# Mutations in a minibinder against an XdhC Rossmann domain-containing protein

Target, XdhC Rossmann domain-containing protein: MTDTCRLHVVGDGPVAEALLTLAAPLGWSVTSSTDDPGVPGGVDALVVTSHHDGVDGPAIRAGLEAGTAYIGGMGSRRTQERRREWLLENGVAEEALATVHAPIGLDIGANAPGEIAVAILAEVIAVRAGRTAAGSVGDRQGPIHPDLPAGDAYCPGG

Starting minibinder: MSYEGLSREERKRARRKRAIRIYRDNSAVLRRKFRELLSAEEPDPEALRAALENIAWLDRAFIAMMREVAR

The two are predicted to dock like this:
Amino acid sequence: MTDTCRLHVVGDGPVAEALLTLAAPLGWSVTSSTDDPGVPGGVDALVVTSHHDGVDGPAIRAGLEAGTAYIGGMGSRRTQERRREWLLENGVAEEALATVHAPIGLDIGANAPGEIAVAILAEVIAVRAGRTAAGSVGDRQGPIHPDLPAGDAYCPGG
Amino acid sequence: MSYEGLSREERKRARRKRAIRIYRDNSAVLRRKFRELLSAEEPDPEALRAALENIAWLDRAFIAMMREVAR
């Protein structure tokens, strides 16, 4: 049975459009808003691709309050710092904020918007599978078996 | 920034058009998935129910979004 993900994307830039396009072959349910911080109920993954004042912080807060399993945000270091400050000032505990993926996406050298979208979707997949680090399958020691009989080579992804 | 120079009415129209496009494309994907599940030799009732629940979720989220855009 496929592991369907309900993905909500905030923003309408090139990365947002790439996410919407790439999520379709995954068979995921996708919604998107431009400047509405509201998050639909029952969302499994929230991805904030914009840096609009008054949208990004409230959207992340709404996702945290809803218990959304994956929350991530794009943005420059400066944007991330301002968003973090806003969230702390507006009732989000540090421990909840630490669960937010910012900078978003696996560190795979992505640069083009489509590549960034791939890195984001891969991170969502990894988190949903209970993995905090992702590496090349060919570099794994021991079997790729779901039970990991060769031992506990689980690496924290940061 | 992407809204600079657009009137309020033009922004509403752009958001409405985008919301409809996203819904149309994603709804088609989900309904195709449901038809594939129906075509199985022994369709799984739990998979069918989950697929229908995802379609219903998308429909409700779309209506809520359309109401918000209309404001």
């Amino acid at each position: 049975m496929t592991d369907t993900c309900r993905l909500h994307v905030v923003g309408d830039g090139p990365v947002a459009e790439a996410l919407l396009t790439l999520a379709a072959p995954l068979g995921w349910s996708v919604t998107s808003s431009t400047d509405d911080p509201g998050v639909p109920g029952g969302v499994d993954a929230l991805v904030v691709t914009s840096h609009h004042d008054g949208v990004d912080g409230p959207a992340i807060r709404a996702g945290l309050e809803a218990g959304t399993a994956y929350i991530g945000g794009m943005g420059s270091r400066r944007t991330q710092e301002r968003r973090r400050e806003w969230l702390l000032e507006n009732g989000v505990a540090e421990e909840a904020l630490a669960t937010v993926h910012a900078p978003i996406g696996l560190d795979i050298g992505a640069n083009a918007p489509g590549e960034i979208a791939v890195a984001i979707l891969a991170e969502v997949i990894a988190v949903r599978a209970g993995r905090t680090a992702a590496g090349s399958v060919g570099d794994r020691q021991g079997p790729i078996h779901p039970d990991l009989p060769a031992g506990d080579a689980y690496c924290p992804g940061g | 920034m992407s809204y600079e120079g657009l009137s309020r009415e033009e922004r509403k129209r752009a958001r409405r058009k985008r919301a409809i496009r996203i819904y149309r494309d994603n709804s088609a994907v989900l309904r195709r998935k449901f038809r594939e599940l129906l075509s199985a030799e022994e369709p799984d009732p739990e998979a069918l129910r989950a697929a229908l629940e995802n379609i219903a979720w998308l429909d409700r989220a779309f209506i809520a979004m359309m109401r918000e855009v209309a404001r």

All structures and effects on binding described here are computed predictions, not measurements.

## 1. N26Q+A61F

The N26Q+A61F variant, modelled with the target, is seemingly a much weaker binder than the starting design. Binder N26, in helix 1, hydrogen-bonds to the backbone of target W28 and V30, while A61, in helix 2, rests against target P40. The variant cannot be placed reliably. Both replacements are larger and may crowd the interface, but their effects are inseparable.

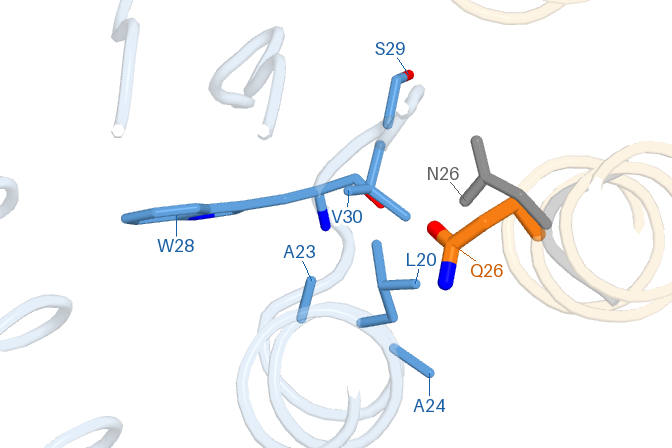
N26Q near target W28, S29 and V30, with the old side chain gray, the new one orange and target residues blue. Only one of the repeated predictions is pictured each time, with dashes for its possible hydrogen bonds; the text counts only contacts that most of the models share.

## 2. R21Q+N54T

With R21Q+N54T engineered in, the binder is predicted to be a far looser partner. Binder R21 forms a salt bridge with target E17, and N54 hydrogen-bonds to target R6. Glutamine removes the charge and threonine shortens the polar reach, so either could contribute. No dependable complex emerges, and the starting design remains the current lead.

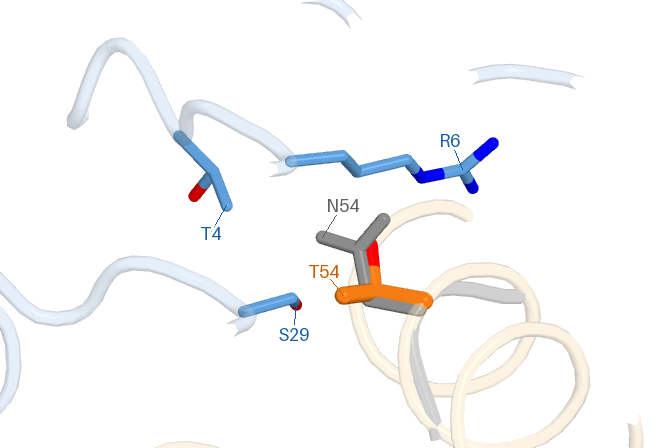
N54T near target T4, R6 and S29, overlaid on the earlier pose.

## 3. R18D+N26L

R18D+N26L is a large predicted setback for binding. Binder R18 pairs with target E17, lies against D12, and hydrogen-bonds to S32 and the G11 backbone. Aspartate may be repelled by this acidic patch, while leucine cannot make the backbone hydrogen bonds of binder N26. The variant's position is unresolved, and neither mutation can be singled out.

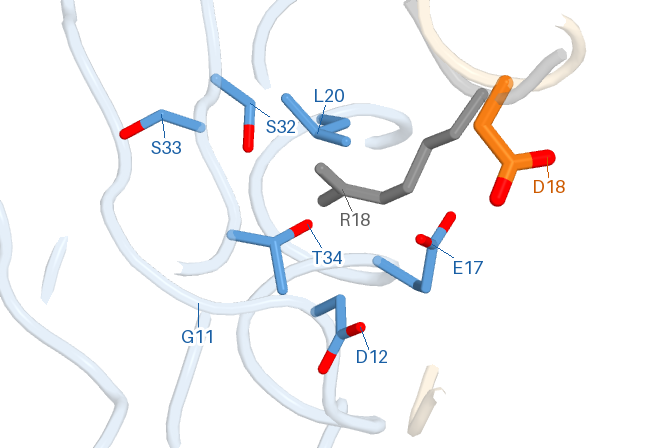
R18D near target D12, E17 and S32, overlaid on the earlier pose.

## 4. L30Q

Following L30Q, the modelled complex is about equally stable. Binder L30 only grazes target G27 and S29, whereas glutamine hydrogen-bonds to S29 and the G27 backbone. Binder K33 also gains a hydrogen bond to target T4. These bonds may merely replace ones made with water, and the mutation is not kept.

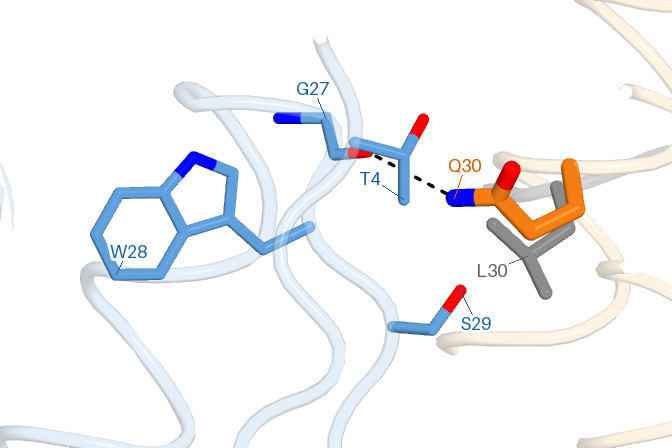
L30Q beside target G27, W28 and S29.

## 5. A61L

The A61L change seems to hurt predicted binding severely. Alanine at this helix 2 position sits against target P40, and with leucine no credible binding mode is found. This single mutation suggests there is little room for a larger side chain, which would also fit the result for N26Q+A61F.

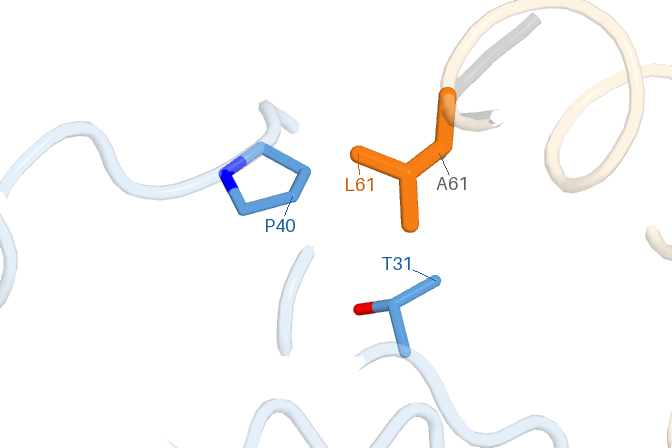
A61L near target T31 and P40, overlaid on the earlier pose.

## 6. R15Y+N26M

In the model, R15Y+N26M appears to be a much weaker binder. Tyrosine cannot reproduce the salt bridge from binder R15 to target D35, and methionine lacks the amide with which N26 engages the target backbone. The variant has no well-defined placement. Position 26 is again involved, though again with a second mutation.

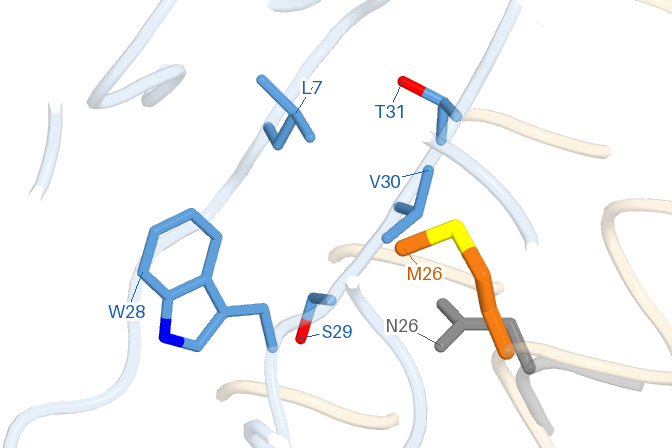
N26M near target W28, S29 and V30, overlaid on the earlier pose.

## 7. R21G+E53R

The target is expected to hold the R21G+E53R variant far more loosely. Glycine removes the salt bridge from binder R21 to target E17 and may destabilize helix 1. Binder E53 is at the fringe of target R6, where arginine would bring like charges together. The complex is too uncertain to distinguish these explanations.

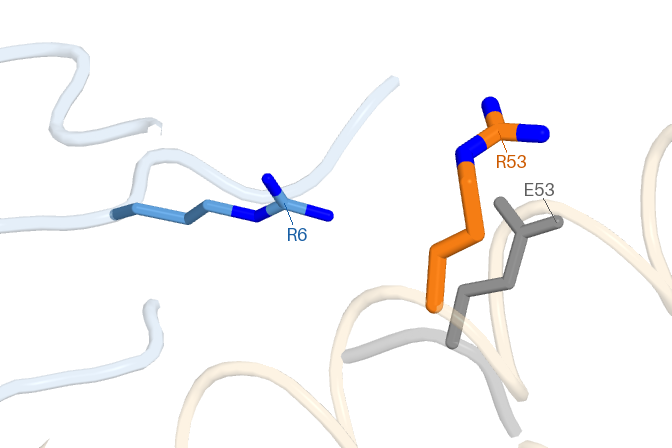
E53R next to target R6.

## 8. R18F

Introduced alone, R18F is a predicted improvement for binding and becomes the current lead. The arginine's polar network gives way to an aromatic ring lying against target E17 and L20, and the binder shifts. Binder I22 gains contact with target T21, N26 with A24, and W57 with V30.

The salt bridges from binder R15 and R21 disappear, as does the N26 hydrogen bond to target V30. Burying nonpolar surface against the target helix apparently outweighs these losses.

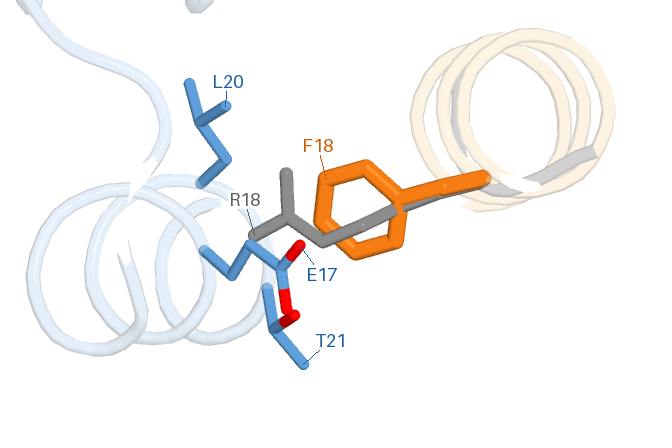
R18F near target E17, L20 and T21, with the old binder overlaid on the new pose.

## 9. N26W+A50T

With N26W+A50T, the complex is predicted to be much less stable than with the current lead. Binder N26 now hydrogen-bonds to the backbone of target A24 and W28, while A50 just brushes target T2. The variant does not dock convincingly. Tryptophan's bulk is the likelier cause, although this pair does not isolate it.

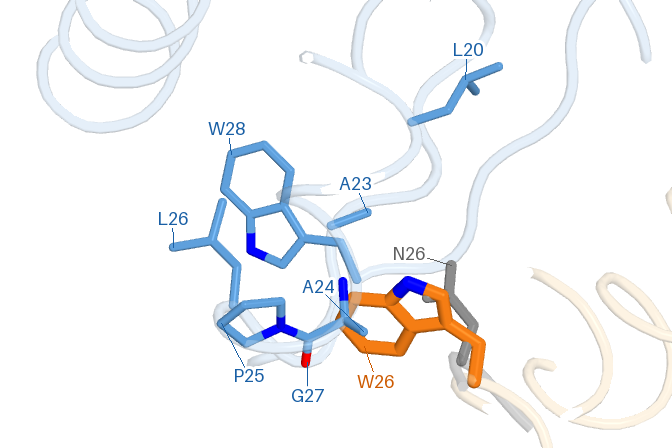
N26W near target A24, P25 and W28, overlaid on the earlier pose.

## 10. D25E+A51K

The D25E+A51K change seems to help predicted binding greatly, and both mutations are carried forward. Binder D25 skims target A24, whereas E25 makes no persistent contact. K51 reaches the edge of target D3, which alanine does not. Binder N26 regains its hydrogen bond to target V30 and L30 meets G27, while W57 loses contact with V30 and M65 with T31.

Attraction to D3 and glutamate's greater helix propensity may contribute, but the contacts do not explain so large a gain.

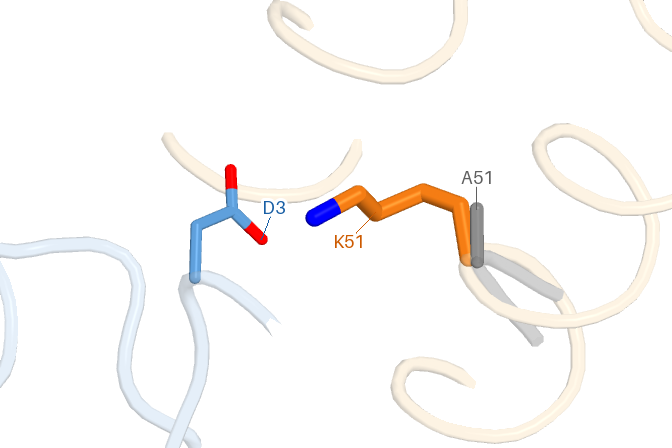
A51K beside target D3.

## 11. Y3R+E53L

Modelled against the target, Y3R+E53L is seemingly a far weaker binder. In the current lead, Y3 in the binder's N-terminal loop hydrogen-bonds to target E17, and E53 lies marginally against target R6. Arginine could in principle pair with E17, but no trustworthy arrangement results. Loss of the tyrosine ring or of the charge near R6 may be responsible.

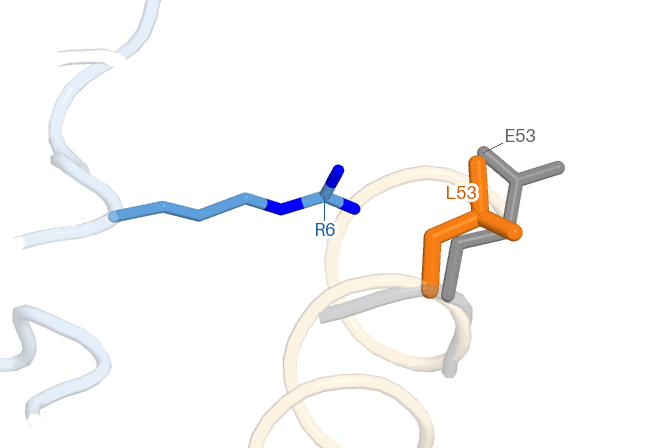
E53L near target R6, overlaid on the earlier pose.

## 12. M65S

Engineering in M65S is predicted to make the binder a much looser partner. Binder M65 lightly contacts target T31 and S32. Serine keeps only the slight S32 contact, and the backbone hydrogen bond from binder A61 to target T31 is lost. These changes look small for the effect, but methionine may shield the target strand and support helix 2 better.

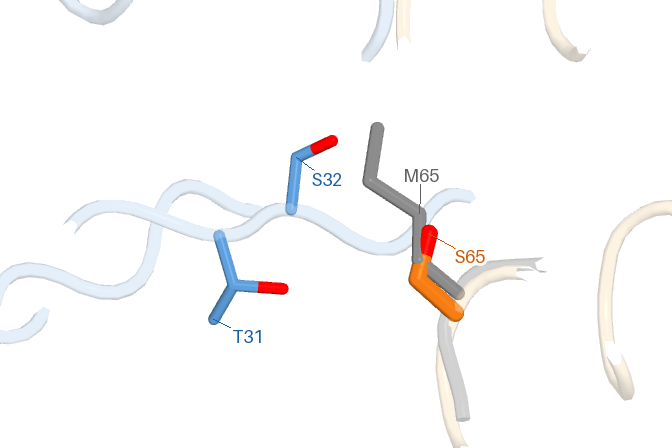
M65S beside target T31 and S32.

## 13. N26W

On its own, N26W is a major setback for predicted binding. Binder N26 nestles against target A24 and hydrogen-bonds to the backbone of W28 and V30, whereas the tryptophan variant has no reliable placement. A compact amide seems to suit this exposed backbone, consistent with every earlier substitution at position 26.

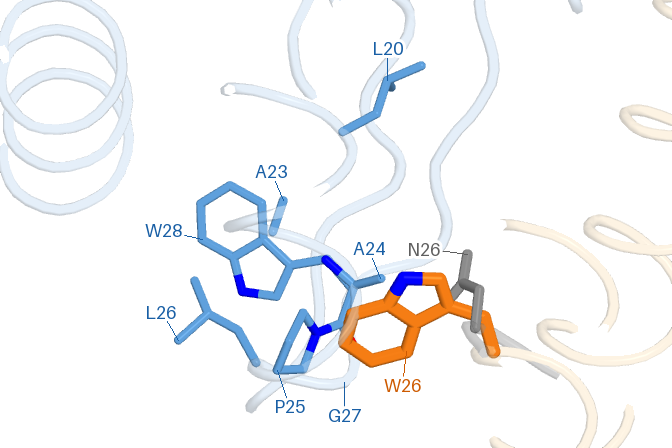
N26W near target A24, G27 and W28, overlaid on the earlier pose.

## 14. F18K+E53T

Following F18K+E53T, the computed complex is far less stable. Lysine could pair with target E17 but lacks the broad face that binder F18 presents to E17 and L20. Threonine removes the acidic group near target R6. The binding mode becomes uncertain, and either mutation may be at fault.

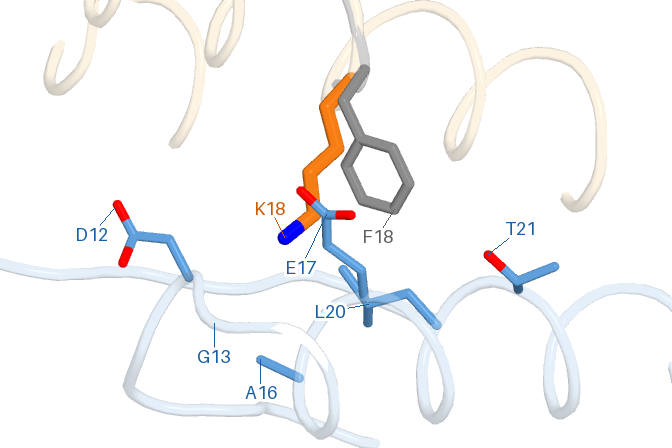
F18K near target D12, E17 and L20, overlaid on the earlier pose.

## 15. A19L+R31E

The A19L+R31E change seems to help predicted binding, giving a new current lead. Neither original residue contacts the target consistently. L19 reaches the margins of target L20 and S32, while E31 stays clear.

Binder R15 trades a salt bridge with target D12 for a hydrogen bond to S32, W57 gains contact with V43, and M65 regains T31. Backbone hydrogen bonds from binder N54 to target S29 and from A61 to T31 are lost. Leucine may fill space beside F18, but its share of the gain is unknown.

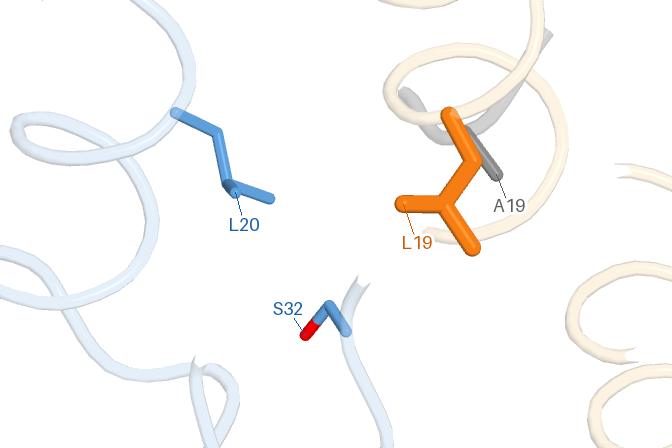
A19L beside target L20 and S32.

## 16. F18R+K51A

The F18R+K51A variant is seemingly a much weaker binder in the modelled complex. R18 rebuilds its network with target G11, D12, E17 and S32, and the salt bridges from binder R15 to target D35 and from R21 to E17 return. However, the ring contact with target L20 is lost, I22 leaves target T21, and alanine removes the salt bridge that K51 now makes with target D3. The result agrees with variant 8 in favoring phenylalanine, though both reversions may contribute.

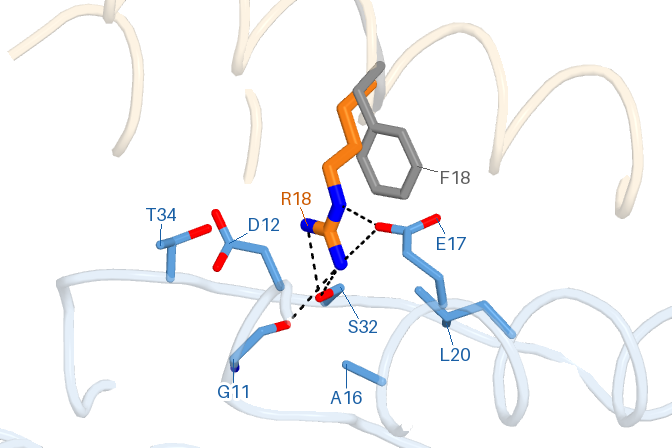
F18R near target D12, E17, L20 and S32, with the old binder overlaid on the new pose.

## Final design

The best design is variant 15, carrying R18F+A19L+D25E+R31E+A51K. It is predicted to bind far better than the starting design, with a confidently modelled interface.

Final sequence: MSYEGLSREERKRARRKFLIRIYRENSAVLERKFRELLSAEEPDPEALRAKLENIAWLDRAFIAMMREVAR

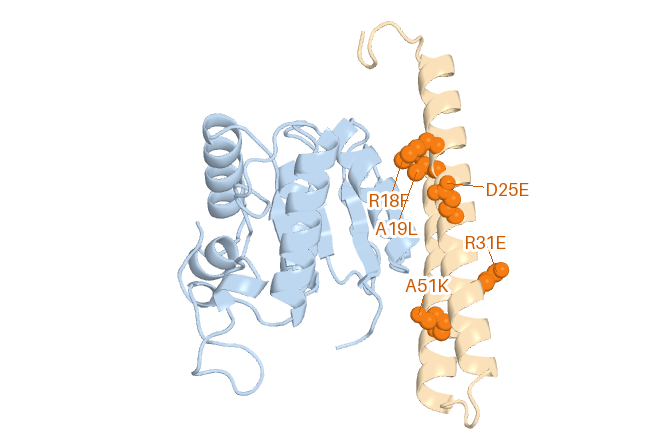
The final complex, with the target pale blue, the binder pale orange and side chains that differ from the start as orange spheres.

## What the predictions favor

On binder helix 1, the predictions favor an aromatic F18 and an aliphatic I22 against the target helix at E17, L20 and T21, even at the cost of salt bridges. Position 26 appears to need asparagine to engage the backbone of target W28 and V30. R15 adds a hydrogen bond to target S32, and position 30 accepts leucine or glutamine.

On helix 2, the favored design has a small A61 and a long, nonpolar M65 against the target strand around T31. W57 spans target R6, S29, T31 and V43, and E68 bonds to the backbone of T34 to D36, although neither binder residue is varied. K51 complements target D3, and N54 hydrogen-bonds to target R6, but neither is tested alone.

The predictions argue against bulk at binder positions 26 and 61, serine at 65, and charged replacements for F18. Replacing E53 also warrants caution, although the evidence comes only from paired mutations. Additional hydrogen bonds or salt bridges do not by themselves improve predicted binding to this target.